Scientist: The target is FliJ, a flagellar protein from Lancefieldella rimae, and the binder is a 63-residue minibinder.

Target: MSRQTPNTIEELRSAYLKRTGELTDQKQAVQKLKAFWEDFLTQASRISAQTEDDLLFSMGQLEGDDLARLKGVLADVVDARVETRNLIMREIEEAQEEETRLHKRIEELDEEYAYERKRLQMLYEGQKE

Starting binder: MSKKIRKALEKIAKKLKRISKELEEIFEDGSYDEEVKEIGEDILEQIEELFQNILDSFDEDDD

Modelled complex:
């Protein structure tokens, strides 16, 4: 009885684990980057909202030239918020797309491994007969 | 981080610094009561926090 061809099956398993490990590490890095940008946007949004509320309150206390200048500041803060949100939302979307791509690639490797492992097992069992 | 994203964030950070300077000048000119002065200081701190968050994002990308 030859137990099996350990080097052939073991080589297949070793290559599979190495490749899926690399893709899993890449997927985890992308997930971390996405979470970082989501947190960045959450914090920026919270701070901007408070800043804009405080500016609006201050505008009620000022008049003349100071009020006009403060209105300009508010407009600039709003512009910065919009620009930042658009920039970071694009980064989050790109990270999500890459995560999806990596997930699909891992699923493909899982299927290839299962198929090839079954094929090698059937060959080994046929040799025993 | 891509050069495009870094450049865009640097541009926003420069805008925040210009905003901060304008606010300092507005509140420096005025003889405002304590409540208005405190809110002015809070706004400046909030803008500085936004600026620092951008700078910290550069360090995170370098890791």
């Amino acid at each position: 009885m030859s137990r099996q061809t350990p080097n052939t099956i073991e080589e297949l398993r070793s290559a599979y684990l190495k490749r899926t490990g690399e893709l899993t590490d890449q997927k985890q890095a992308v997930q971390k980057l996405k979470a970082f940008w989501e947190d960045f946007l959450t914090q920026a949004s919270r701070i901007s909202a408070q800043t804009e509320d405080d500016l609006l309150f201050s505008m009620g206390q000022l008049e003349g030239d100071d009020l006009a200048r403060l209105k300009g500041v508010l407009a600039d803060v709003v512009d910065a918020r919009v620009e930042t949100r658009n920039l970071i939302m694009r980064e989050i979307e790109e990270a999500q797309e890459e995560e999806t791509r990596l997930h699909k690639r891992i699923e493909e490797l899982d299927e290839e491994y299962a198929y090839e492992r079954k094929r090698l097992q059937m060959l080994y069992e046929g040799q025993k007969e | 981080m891509s050069k495009k994203i870094r450049k865009a964030l640097e541009k926003i950070a420069k805008k925040l610094k210009r905003i901060s300077k304008e606010l300092e000048e507005i509140f420096e000119d005025g003889s405002y009561d304590e409540e208005v002065k405190e809110i002015g200081e809070d706004i400046l701190e909030q803008i500085e926090e936004l600026f620092q968050n951008i700078l910290d994002s550069f360090d995170e990308d370098d890791d």

Where do they meet?

Colleague: The binder's two helices lie along a helical surface of FliJ, where hydrophobic residues such as W37, L55 and L87 sit among charged ones such as R46, R69 and E83. All structures and binding effects here are computed, with a model scoring the interface, and none is measured.

Scientist: Each trial alters the current lead, initially the starting binder. What do I12->K and I19->Y do?

Colleague: The modelled interface deteriorates sharply. In the lead, these first-helix isoleucines rest against the target, I12 on E83 and T84, I19 on D76 and V77. The variant has no reliable placement. Added charge or bulk may disrupt the fit.

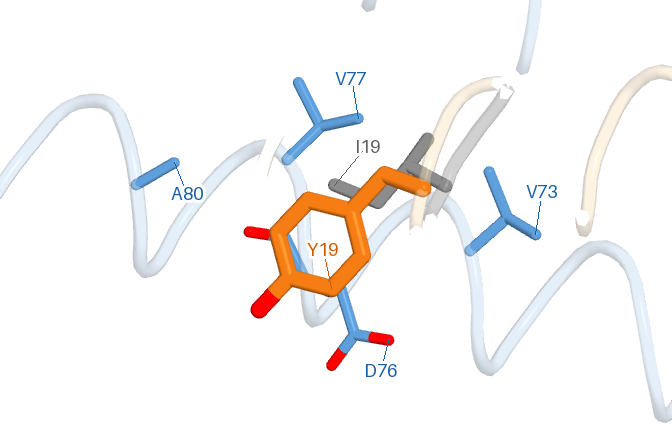
I19->Y overlaid on the earlier pose near D76 and V77, with the old side chain gray, the new one orange and target residues blue. Throughout, dashed lines are the polar contacts of just the one model drawn; a bond that most other predictions lack is treated as absent in the text.

Scientist: What about E22->V with I47->E?

Colleague: They are predicted to be tolerated, with no real gain, so the lead stays. V22 trades a salt bridge to target R69 for packing against R69, L70 and V73. Binder residue 47, which only grazed target T51, now hydrogen-bonds to S48 and T51 and pairs with R81. The pose shifts, and gains may offset losses.

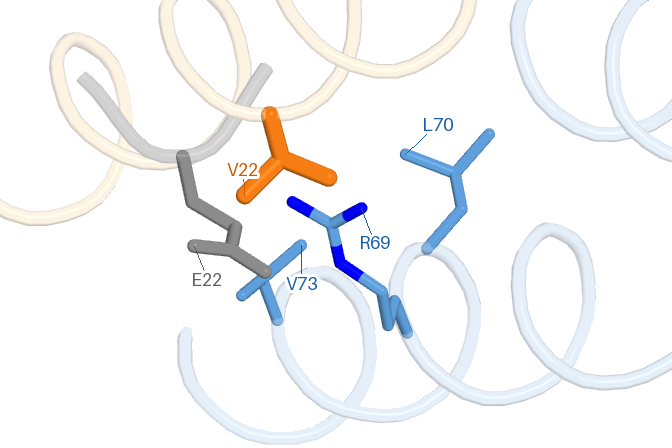
E22->V beside target R69, L70 and V73.

Scientist: And E25->R with E35->L?

Colleague: That variant underperforms badly in silico. Binder E25 formed a salt bridge with target R69, whereas arginine brings two positive charges together. Residue 35, on the second helix, touches target F57 either way. Repulsion is the likelier cause, though the swaps are not separated.

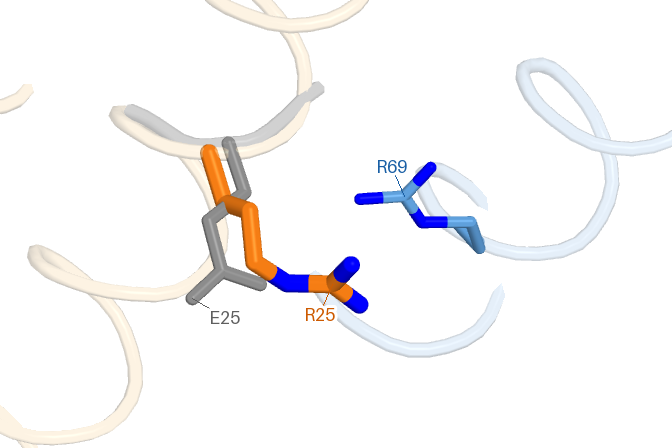
E25->R beside target R69.

Scientist: How does L50->F fare?

Colleague: Predicted affinity is higher, and this becomes the current lead. The second-helix leucine lay against target A44 and I47. Phenylalanine keeps both and reaches T84, so the larger ring probably fills spare room.

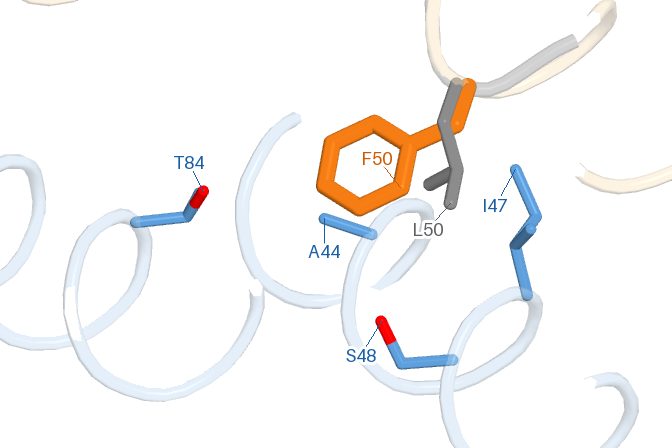
L50->F among target A44, I47, S48 and T84.

Scientist: With F50 in place, what about E25->F and E49->N?

Colleague: The pair is far inferior by the score. F25 only brushes target R69, and N49 loses the glutamate's salt bridge to target R46 and its packing on target I47. Binder E22's bridge to R69 also disappears. Losing these charge pairs plausibly explains the drop.

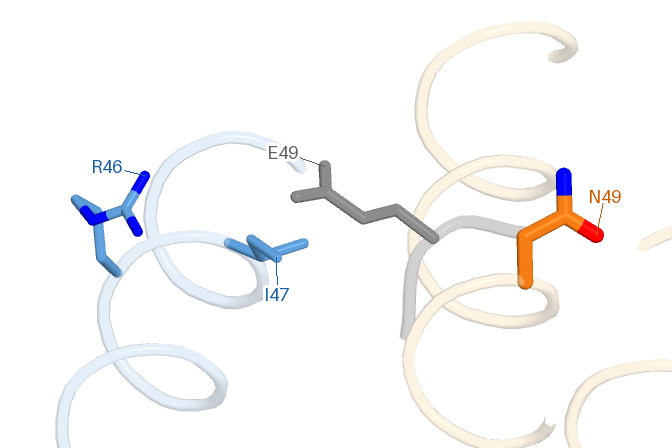
E49->N near target R46 and I47.

Scientist: What happens with I43->L?

Colleague: It is predicted to be highly damaging. Both isomers contact target D54 and L55 from the second helix, so the local contacts don't explain it. Elsewhere, binder F50 loses target T84, and L9 and V36 each lose a contact. The different branching may subtly change how the helices sit.

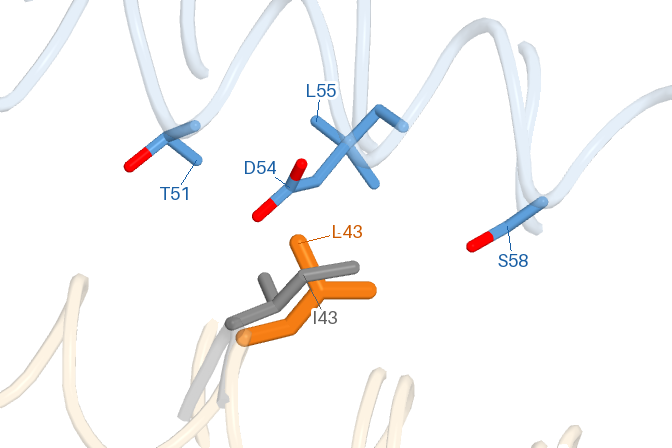
I43->L beside target T51, D54, L55 and S58.

Scientist: And I19->S?

Colleague: Predicted affinity is much lower. Serine hydrogen-bonds to target D76 but gives up isoleucine's packing on D76 and V77. The new bond apparently cannot replace that nonpolar bulk.

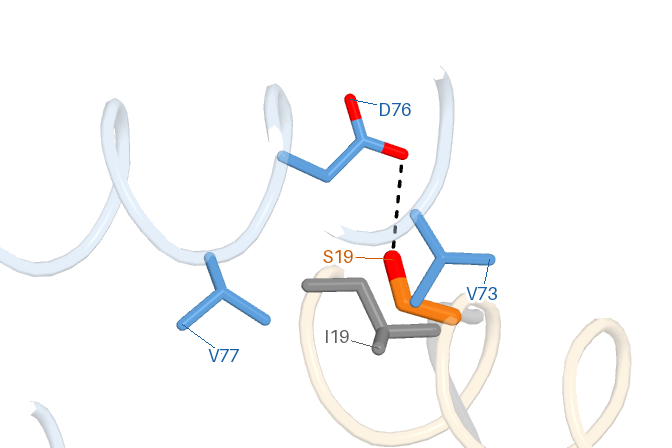
I19->S near target V73, D76 and V77.

Scientist: What do I5->L and I39->Q do together?

Colleague: The modelled interface improves, and both swaps join F50 in the current lead. L5, early in the first helix, keeps isoleucine's contacts with target W37, L87 and E91. Q39, in the second, stays on target F57, leaves D54 and adds a hydrogen bond to S58. That bond may help, but neither swap can take the credit alone.

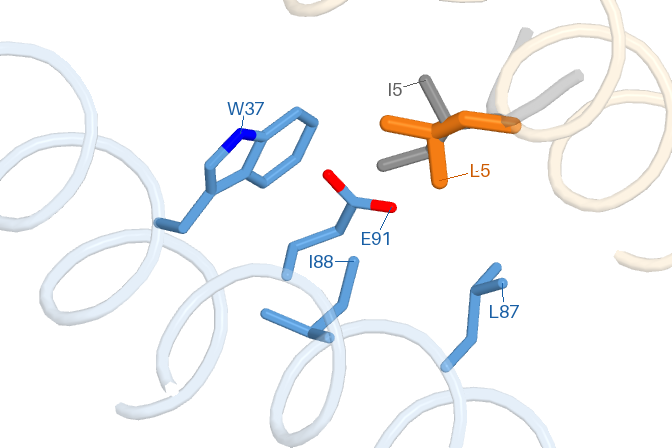
I5->L among target W37, L87, I88 and E91.

Scientist: What about I19->V on that lead?

Colleague: It is about level by the score and is not kept. Valine loses target V77 but still rests on D76, which binder K15 now touches too. Given the serine result, a branched nonpolar side chain seems to matter more than reaching V77.

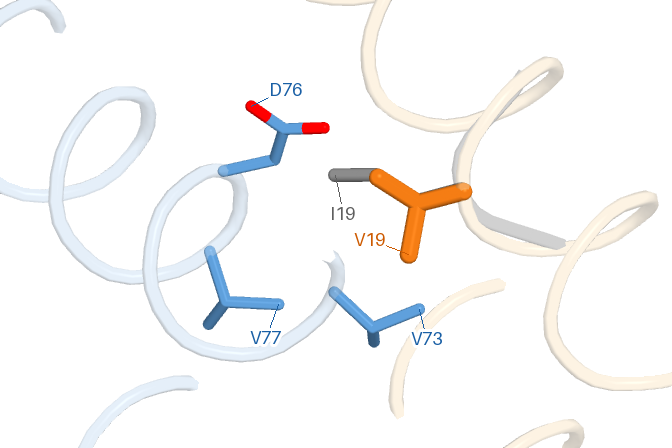
I19->V near target V73, D76 and V77.

Scientist: How does I26->M do?

Colleague: It underperforms by a wide margin in silico. Methionine touches the same target residues from the first helix, D66, R69 and L70. However, binder E25 loses its bridge to R69, and V36 loses target Q61. The longer, more flexible side chain may unsettle its surroundings.

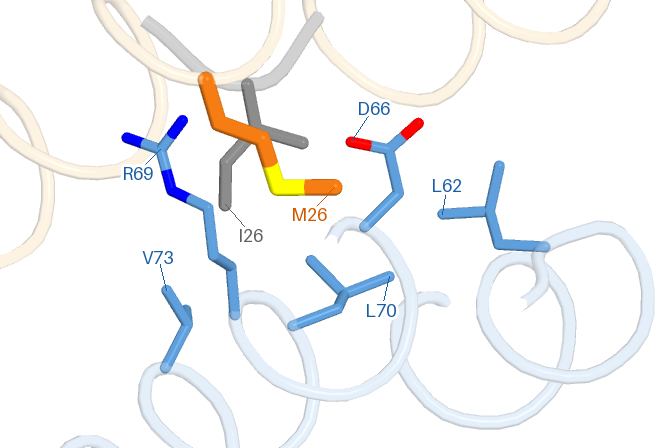
I26->M among target D66, R69, L70 and V73.

Scientist: And E49->Q with F50->K?

Colleague: The modelled interface deteriorates markedly, and the binder sits differently. Neutral Q49 loses target R46 and I47. K50 leaves the ring's site at target A44, I47 and T84 for A80 and a salt bridge with E83. That bridge seems a poor exchange for the lost packing and charge pair.

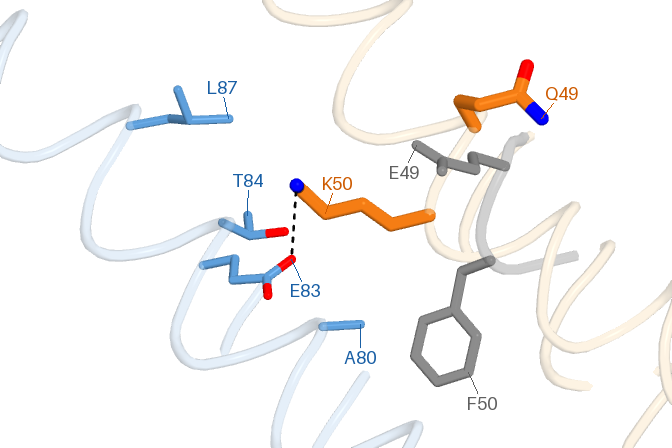
F50->K and E49->Q near target A80, E83, T84 and L87, with the old binder overlaid on the new pose.

Scientist: What about F27->M with D63->N?

Colleague: Predicted affinity is far lower. Binder F27 only skimmed target S58, L62 and L70, and methionine makes no lasting contact. Nor does terminal residue 63, before or after. These contacts explain little, but binder L23 and I26 lose target V73 and D66 respectively, so F27 may support their helix.

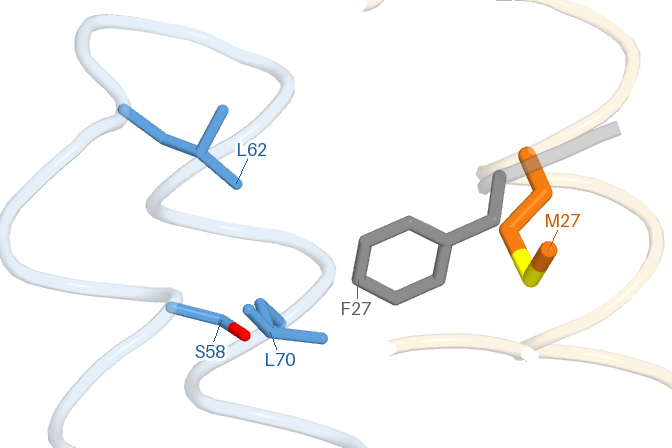
F27->M near target S58, L62 and L70.

Scientist: How do L9->F and E25->Y fare?

Colleague: Together they are predicted to be very damaging. In the first helix, residue 9 switches from target L87 to W37. Y25 lies against target R69 but cannot form glutamate's salt bridge. That loss recurs in every E25 variant, though each includes another swap.

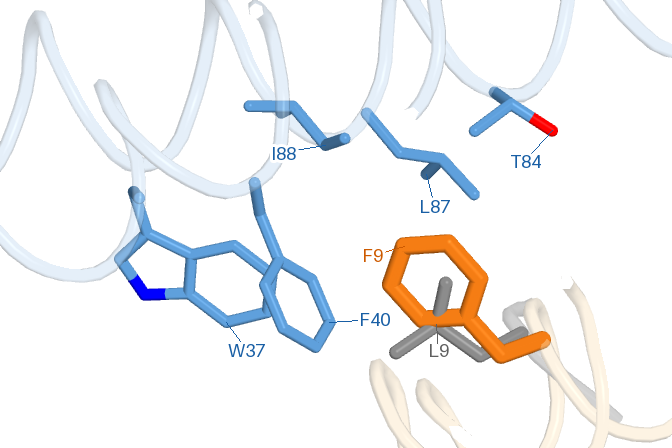
L9->F among target W37, F40, L87 and I88.

Scientist: And M1->L with K15->E?

Colleague: The variant is greatly inferior by the score. Binder M1 touched target W37, and K15 paired with target E83. No trustworthy pose emerges now. Glutamate facing that acidic stretch could be repelled, though M1->L may contribute.

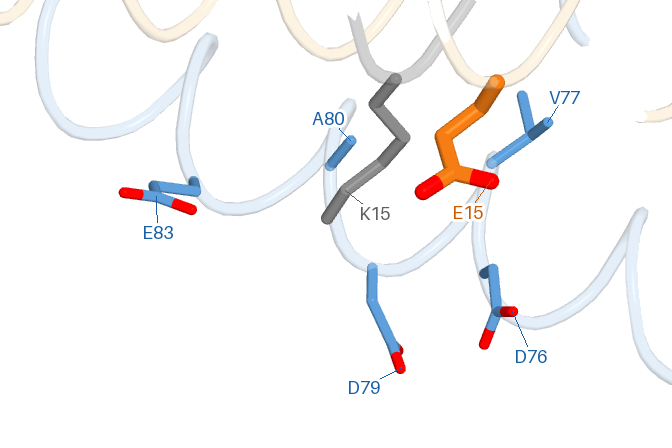
K15->E near target D76, D79 and E83.

Scientist: What does D63->E do?

Colleague: Predicted affinity is essentially unchanged, and the lead stands. Neither acid at the binder's tail makes steady contact with the target, which fits the lack of effect.

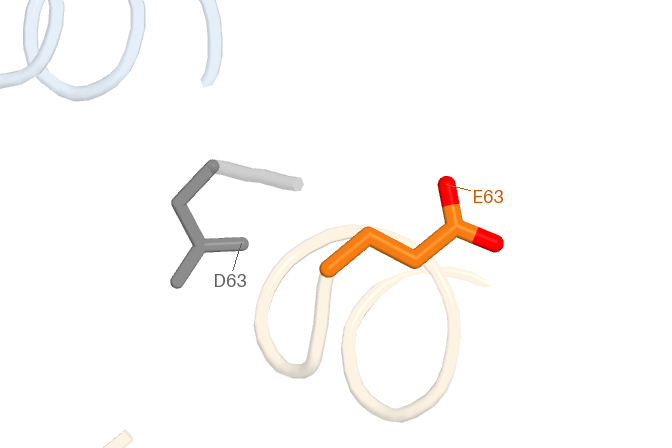
D63->E with the old binder overlaid on the new pose and no target residue close enough to draw.

Scientist: What about K15->I with F50->Y?

Colleague: The pair underperforms severely in silico, and its placement is uncertain. Isoleucine cannot replace lysine's salt bridge to target E83. Tyrosine adds a hydroxyl to the ring that sat against target A44, I47 and T84, possibly crowding the site. Either could be responsible.

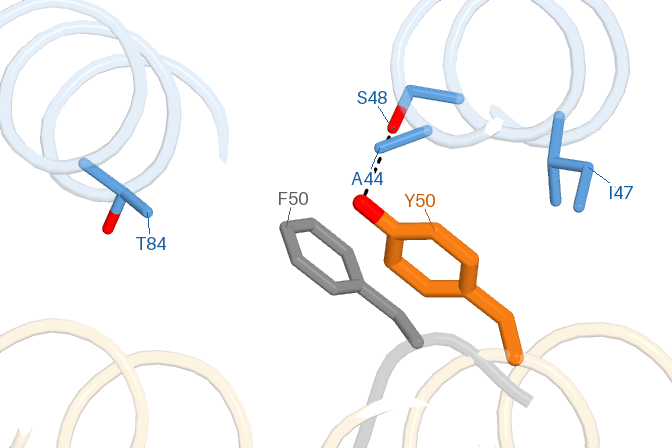
F50->Y among target A44, I47, S48 and T84.

Scientist: Which design is best overall?

Colleague: The one carrying I5->L, I39->Q and L50->F. It far outperforms the start in silico, with a confidently modelled interface.

Final binder: MSKKLRKALEKIAKKLKRISKELEEIFEDGSYDEEVKEQGEDILEQIEEFFQNILDSFDEDDD

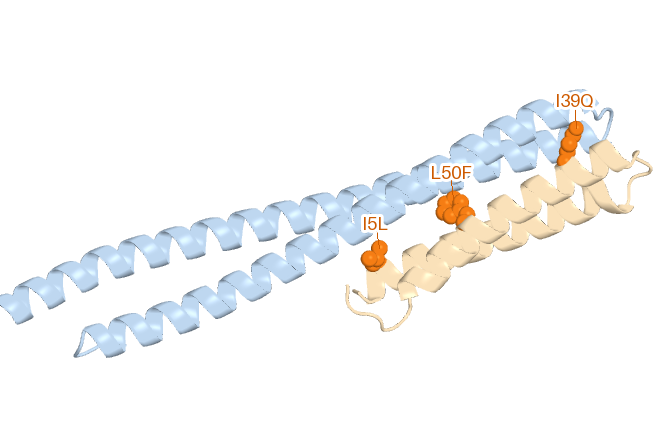
The final complex, with the target pale blue, the binder pale orange and side chains changed from the start as orange spheres.

Scientist: So what does this target want from a binder?

Colleague: The predictions favor close nonpolar packing supported by complementary charges. On the binder, that means phenylalanine at 50 against target A44, I47 and T84, isoleucine or valine at 19, and isoleucine at 26 and 43. L5 and Q39 are favored as a pair.

They also favor keeping binder K15 opposite target E83, E25 opposite R69 and E49 opposite R46, although that evidence comes from paired swaps, as does the case for keeping L9, I12 and F27. Avoid reversing or neutralizing those charges, putting serine at 19, or assuming that a similar hydrophobic residue will fit at 26 or 43.